Q: The target is carbon monoxide dehydrogenase, possibly a single domain of it: MKLENRCLVPADRDTTWALVMDIPRVATCVPGIEDVTAEDEDRFQAVMKVRIGPISLNLAGTIQVLEQDEAKGEASFLVEASDRRVGGAVRTNITMQLAPQADNQTELIIVSDTNFMGRLGELGQPIIRRKANTTMQDFARNLAQQVSSPSA

The starting design is an 89-residue minibinder: GLSFEDELLVKRTIDRALNEGVELVRIDNLKLAKKLFRKLSKLAKENNIKAYAFKYDEDFDNYEDFDDETFEKYDGDPDDTIFLFFIKQ

Predicted starting complex, target first:
């Protein structure tokens, strides 16, 4: 399942790059994210709590930085997570690109390709797509708020 | 009553909920979902299993949860997709 999301970050390109590549910091913009820890420079552990109707998931897994090119403003990531109780797994390939818009505005373009495995696949594509889209919309809003807030 | 195939689905659903701790069943027929949930919710209660019926609302980013009474009275589309979710306490 492939999704594209675009958002405007009210910061210049270099500031935006530094923020989005600080994985523990930017992860706090994802709804339901907890327990983000670094394993090394390019690998992180996290837990994401997700609710789909009465189903409560604790998706525990890793975020791996696969590639980054600061000069081009491009990066790619692999996210792999699973929930022990429900028995489902998620694998997401993310590519990210920054496009400068103005002195203090940068467009963040995120393309994600998510595969659900196990019991979670029974929910079907329309439900999963809707949940993924709202999660990405919330992320974009939270990211913009974090940059716009004074440092307090 | 239920057909032979539907009785097998009821038995399999409860057995998997007991043995694996969780089960999710998709039913694309509102009338059948009600028949199955009446029987499954009773069996789940007898076995300390939480049972939920819910539907996906394409117009909202949310799901409607039903208890036994509200689901029985739910006047929806005959072709509604209903999910039955079972989780061991």
């Amino acid at each position: 399942m492939k999704l594209e999301n675009r958002c405007l970050v009210p910061a210049d390109r270099d500031t935006t790059w530094a923020l989005v590549m600080d994985i523990p910091r930017v992860a706090t913009c994802v709804p339901g994210i907890e327990d983000v820890t670094a394993e090394d420079e390019d690998r992180f552990q996290a837990v994401m709590k997700v609710r789909i109707g009465p189903i409560s998931l604790n998706l525990a897994g890793t975020i791996q930085v696969l590639e980054q090119d600061e000069a081009k403003g491009e990066a790619s990531f692999l996210v792999e997570a699973s929930d022990r109780r429900v028995g489902g797994a998620v694998r997401t390939n993310i590519t990210m690109q920054l496009a400068p818009q103005a002195d203090n505005q940068t467009e963040l373009i995120i393309v994600s390709d998510t595969n659900f495995m196990g019991r979670l696949g029974e929910l079907g594509q329309p439900i999963i797509r809707r949940k993924a889209n709202t999660t990405m919309q919330d992320f974009a809003r939270n990211l913009a708020q974090q940059v716009s807030s004074p440092s307090a | 009553g239920l057909s032979f195939e539907d009785e097998l689905l009821v038995k399999r659903t409860i057995d998997r909920a007991l043995n694996e701790g969780v089960e999710l069943v998709r039913i694309d027929n509102l009338k059948l979902a009600k028949k199955l949930f009446r029987k499954l919710s009773k069996l789940a209660k007898e076995n300390n299993i939480k049972a939920y019926a819910f539907k996906y609302d394409e117009d909202f980013d949310n799901y409607e949860d039903f208890d036994d009474e509200t689901f029985e009275k739910y006047d929806g589309d005959p072709d509604d997709t209903i999910f039955l979710f079972f989780i061991k306490q």

Where do they meet?

A: The binder's four strands face target residues I52, G53, P54 and I55, the target loop carrying R85 and V86, and a helical region of the target that includes R119, E122, L123, P126, I127 and R130. The site mixes hydrophobic surface with charged side chains. All structures and binding effects here are computed, not measured.

Q: What do V22→Q in binder strand 1 and F85→V in strand 4 do?

A: Predicted binding is reduced. V22 rests against target V86 and R119, whereas Q22 meets target R85 and V86 and hydrogen-bonds to the target's S56 backbone. V85 still touches target P54 and I55, but offers less hydrophobic surface. Other contacts disappear, including binder E20's salt bridge to target R119. Either mutation could be responsible, and the start remains the incumbent, the best design so far.

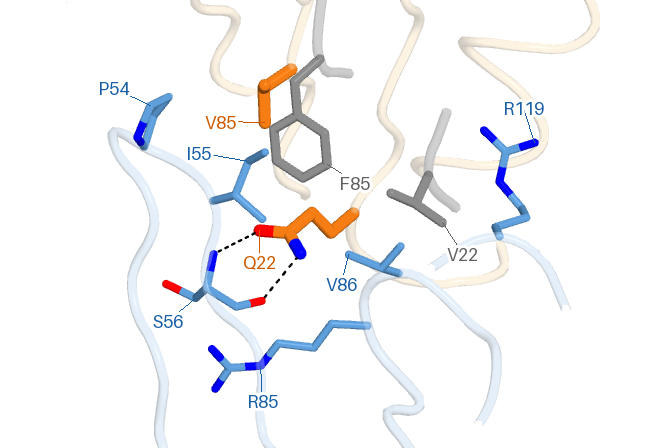
V22→Q and F85→V, with old side chains gray, new ones orange, and target residues including P54, I55, V86 and R119 blue. Dashes in these pictures mark polar contacts in a single prediction; the description keeps to bonds found in a majority of the models.

Q: And E20→M in helix 1 with E23→G in strand 1?

A: Computed binding goes down sharply. Both glutamates form salt bridges with target R119, which neither replacement can do, and glycine may also loosen the strand. The variant cannot be placed reliably on the target, so this is inferred from the old contacts.

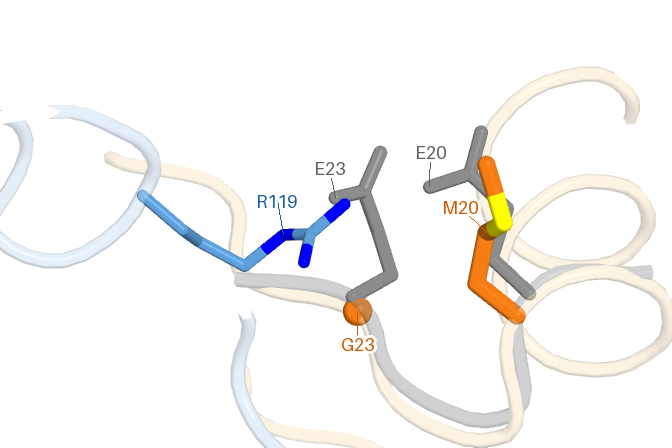
E20→M and E23→G near target R119, with the variant overlaid on the earlier design's pose.

Q: What about Y56→R in strand 2 with D61→T in the following loop?

A: The pair ranks lower. Y56 lies against target I127 and R130, while D61 touches target R130 and hydrogen-bonds to target T134. Adding a positive charge and removing a negative one near an arginine is plausibly unfavorable, though the new geometry is uncertain.

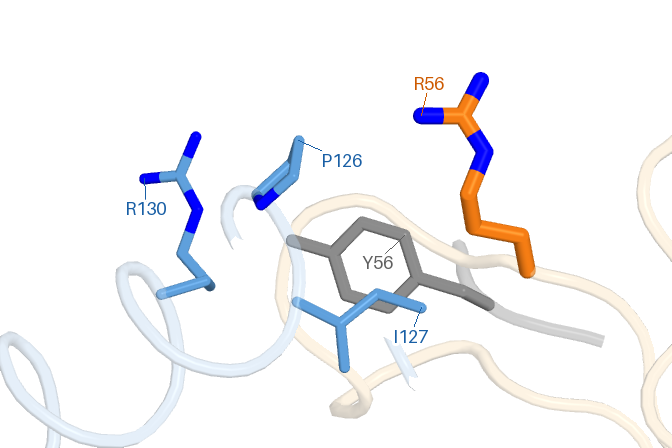
Y56→R beside target P126, I127 and R130.

Q: How does V22→A fare with F83→Y and F85→R in strand 4?

A: The predicted effect is strongly negative, with no dependable model of the complex. In the incumbent, F83 covers target L123 and I127, and F85 covers target P54 and I55. A hydroxyl and a charge probably suit these nonpolar patches poorly, but their effects cannot be separated from the shortening of V22.

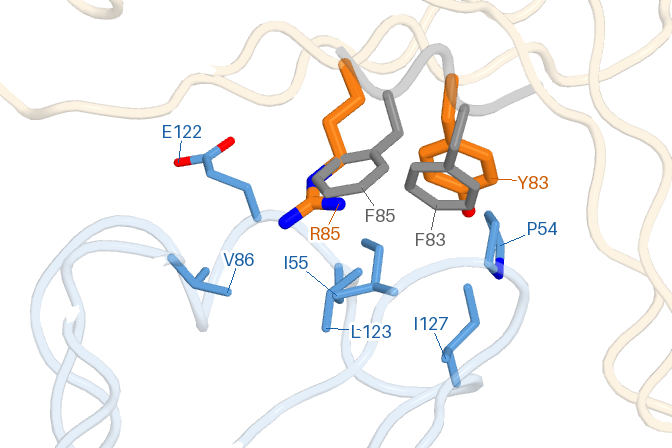
F83→Y and F85→R with target P54, I55, L123 and I127.

Q: What happens with Y63→M in strand 3 plus F83→M?

A: The variant ranks far lower, and its placement is unresolved. Y63 sits against target I52, G53 and I127, sharing that last residue with binder F83. Methionine is hydrophobic, but its flexible chain may be a poor substitute for a broad, rigid ring.

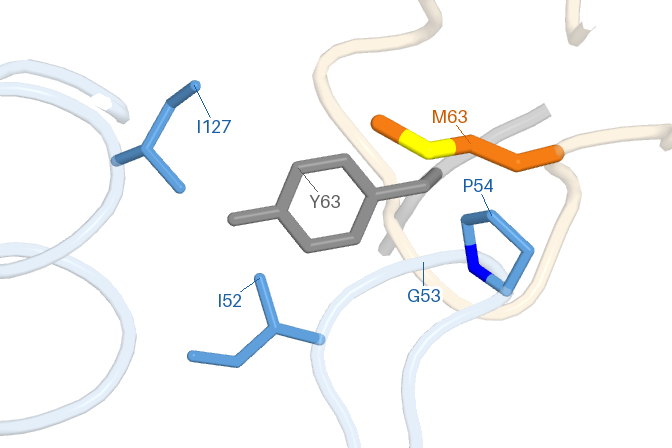
Y63→M among target I52, G53, P54 and I127.

Q: And F83→L alone?

A: Predicted binding is greatly reduced. No trustworthy arrangement emerges for leucine, but this trial isolates the position. Covering target L123 and I127 seems to require phenylalanine's size or flat shape as well as its hydrophobicity.

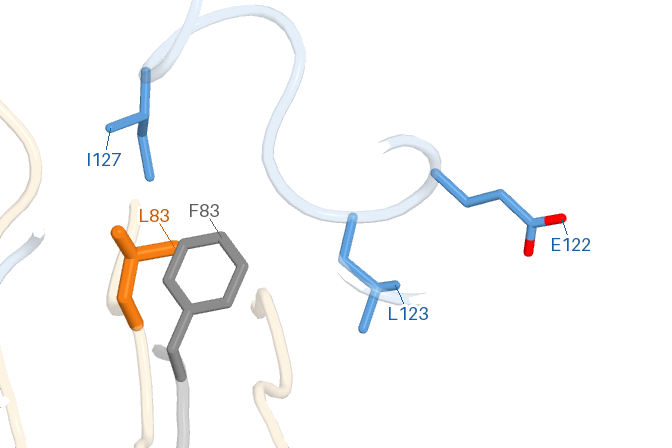
F83→L next to target E122, L123 and I127.

Q: What comes of combining E20→Y, the loop mutation E58→Y, and D65→S in strand 3?

A: The result is far inferior by the score. In the incumbent, E20 pairs with target R119, E58 makes a backbone hydrogen bond to target R130, and D65 only grazes target P54. Removing three acids may weaken attraction to this arginine-bearing site, although the new contacts cannot be established.

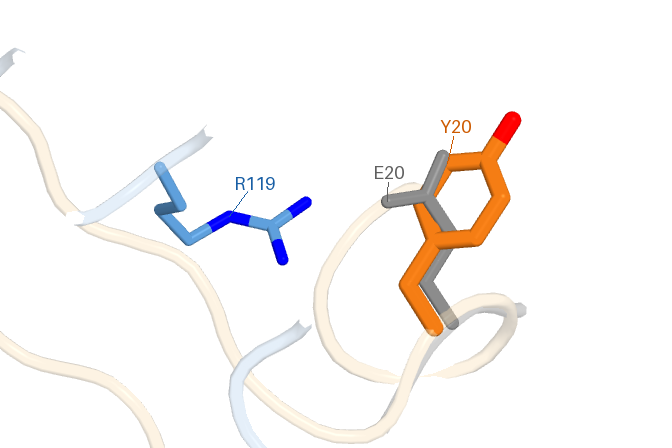
E20→Y by target R119, with the variant superimposed on the earlier design's pose.

Q: How about E23→A with F54→L in strand 2?

A: Computed binding goes down steeply, leaving no clear binding mode. Alanine cannot keep E23's salt bridge to target R119, and leucine replaces a ring lying on target P54 and I55. Aromatic rings stack well against proline, so either loss could matter.

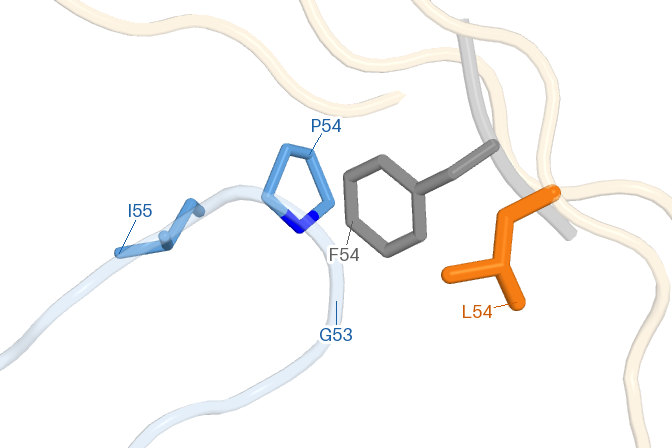
F54→L alongside target G53, P54 and I55.

Q: What does Y63→F do by itself?

A: Predicted binding is improved, and this variant becomes the incumbent. F63 keeps the contacts with target I52, G53 and I127, while binder R26 gains a hydrogen bond to the backbone of target L123. Without its hydroxyl, the ring may sit more comfortably in this nonpolar spot.

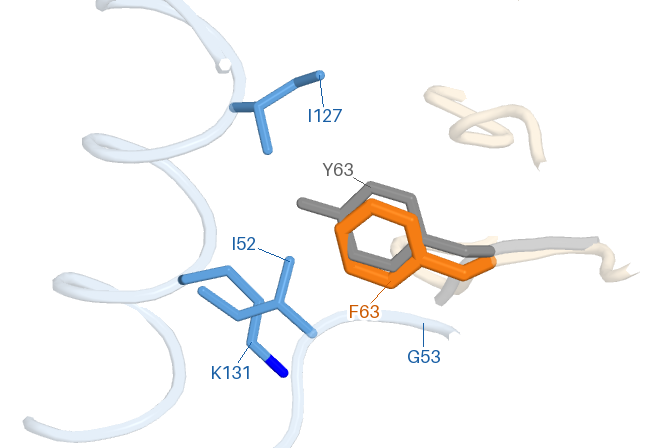
Y63→F with target I52, G53, I127 and K131.

Q: And V22→A together with F37→W in helix 2?

A: This ranks higher, so both mutations are carried forward. V22 has side-chain contact with target V86 and R119 and a backbone hydrogen bond to the latter, while A22 only brushes that area. Neither residue at position 37 touches the target consistently. Binder Y56 and E58 now reach target P126 and binder F85 reaches target V86, though R26's hydrogen bond and L24's contact with target E122 are lost. The binder may settle differently, but the contacts do not reveal which mutation helps.

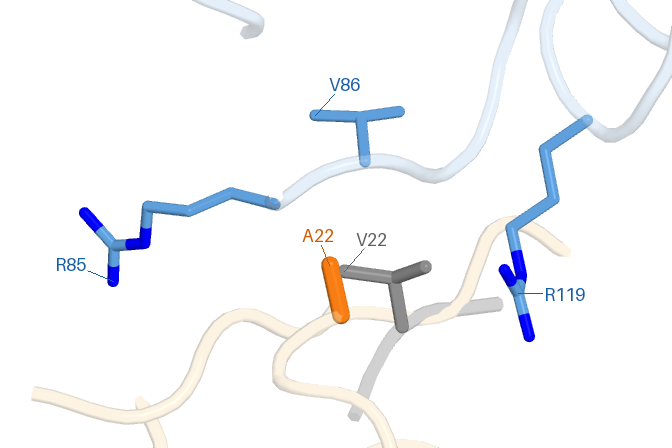
V22→A near target R85, V86 and R119.

Q: What is the effect of F63→Y on this incumbent?

A: The predicted effect is negative, so F63 stays. Tyrosine touches target G53 and P54, giving up target I52 and I127, and binder K88 loses a backbone hydrogen bond to target R85. Poorer coverage of the two isoleucines is a likely cost.

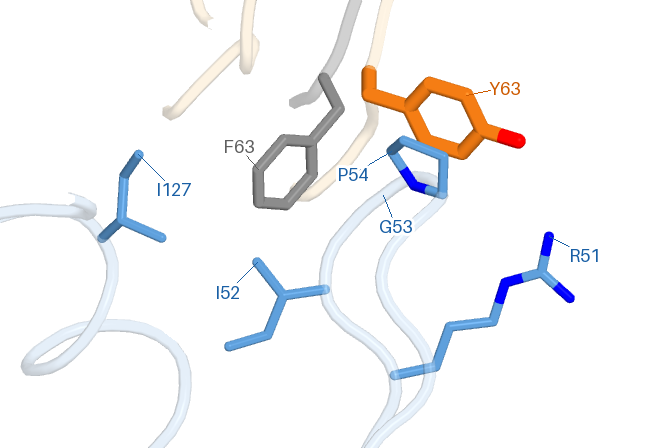
F63→Y beside target I52, G53, P54 and I127.

Q: Suppose F63→Y comes with E58→D and, in strand 2, Y52→M?

A: That combination ranks far lower. Y63 again leaves the isoleucines. M52 keeps Y52's contact with target P54, and D58 trades contact with target P126 for a backbone hydrogen bond to target R130. Binder Y56 and D61 no longer lie against that arginine, and Y56 also leaves target P126. These further losses may explain the larger drop.

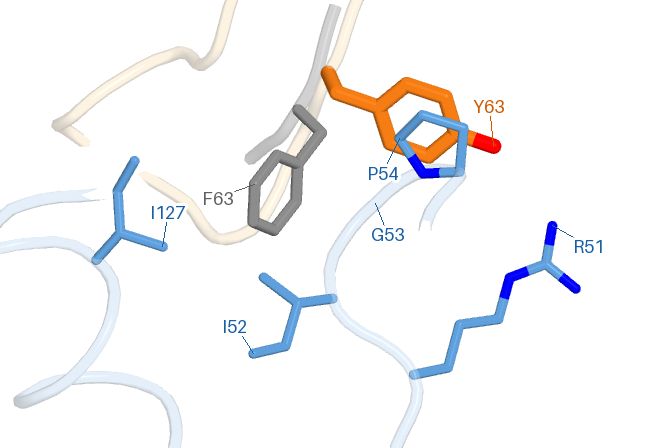
F63→Y amid target R51, I52, G53, P54 and I127.

Q: And F63→Y with Y56→F and D65→E?

A: Computed binding goes up, and all three enter the incumbent. Y63 again sits by target G53 and P54, but F56 leaves target P126 and R130 to cover target I52 and G53, while keeping target I127. E65, like D65, only skims target P54, and binder R26 regains its hydrogen bond. F56 plausibly fills the space F63 vacates, although no variant isolates its contribution.

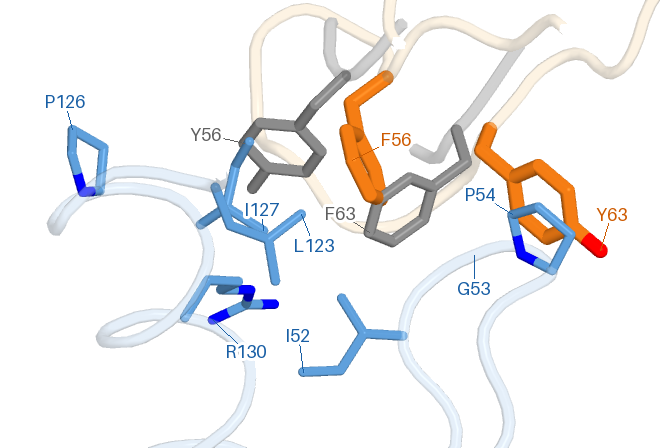
Y56→F and F63→Y with target I52, G53, P54, P126, I127 and R130.

Q: What about E23→R with the loop mutation F60→L?

A: The variant is inferior by the score. Position 23 exchanges a salt bridge with target R119 for a positive charge close to it. L60 retains F60's contacts with target P126, I127 and R130. Repulsion is the more evident explanation, but the smaller side chain at 60 may contribute.

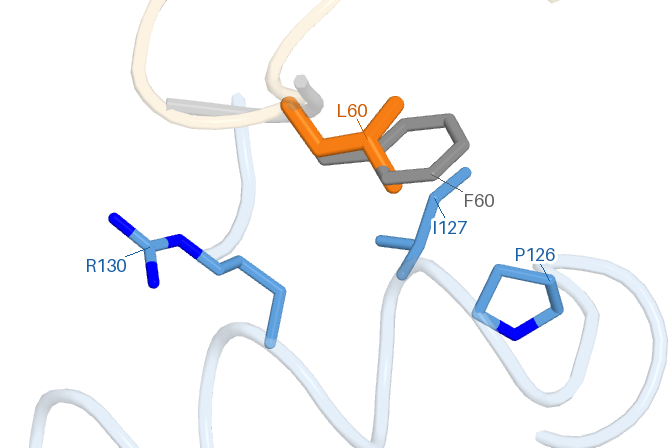
F60→L against target P126, I127 and R130.

Q: How do F85→M and I87→V, both in strand 4, compare?

A: Predicted binding is much reduced. F85 spans target I55 and V86, whereas methionine reaches only the former. V87 preserves I87's contact with target R85. Trimming both side chains may loosen the fit, though the modest contact change does not fully explain so large a drop.

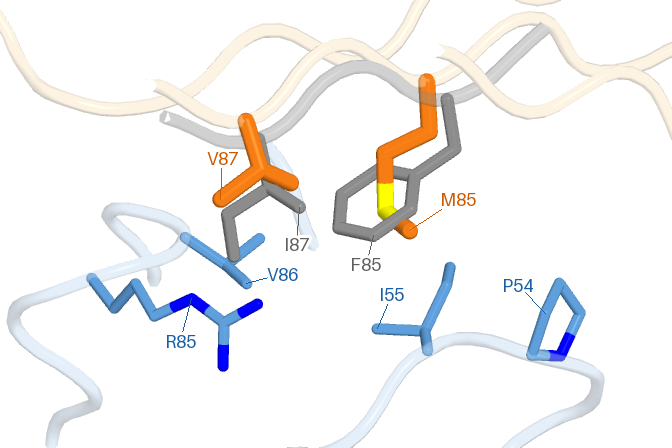
F85→M and I87→V near target P54, I55, R85 and V86.

Q: Which design is best overall?

A: The incumbent carrying V22→A, F37→W, Y56→F and D65→E, with position 63 back at tyrosine, ranks far higher than the start and has a confidently predicted interface. Its sequence is: GLSFEDELLVKRTIDRALNEGAELVRIDNLKLAKKLWRKLSKLAKENNIKAYAFKFDEDFDNYEEFDDETFEKYDGDPDDTIFLFFIKQ

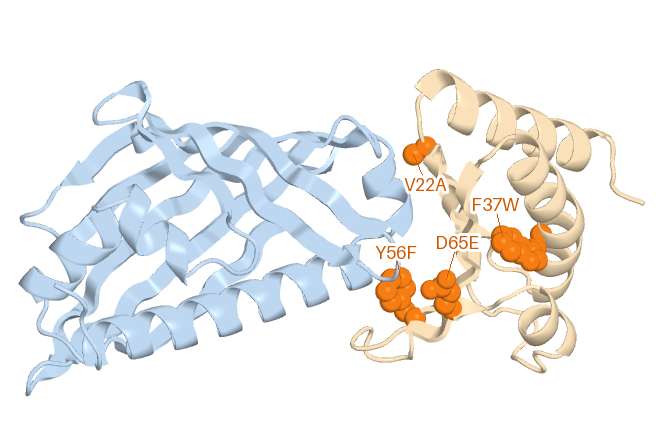
The whole final complex, with the target pale blue, the binder pale orange, and side chains that differ from the start as orange spheres.

Q: What does this target want from a binder?

A: The predictions favor a sheet rich in aromatic side chains. F83 on target L123 and I127 has direct support from a single mutation. Combined mutations suggest keeping Y52 and F54 over target P54, F85 across target I55 and V86, and I87 against target R85. Binder L24, never varied, also lies on target I55 and L123. A phenylalanine reaching target I52 and I127 appears favorable, whether from position 63 or 56, while alanine suffices at 22, at least alongside W37.

Around that core, the predictions favor acids facing arginines: binder E20 and E23 for target R119, and binder D61 for target R130. They disfavor positive charges beside those arginines, polar groups on the hydrophobic patch, and leucine, methionine or valine in place of the central rings.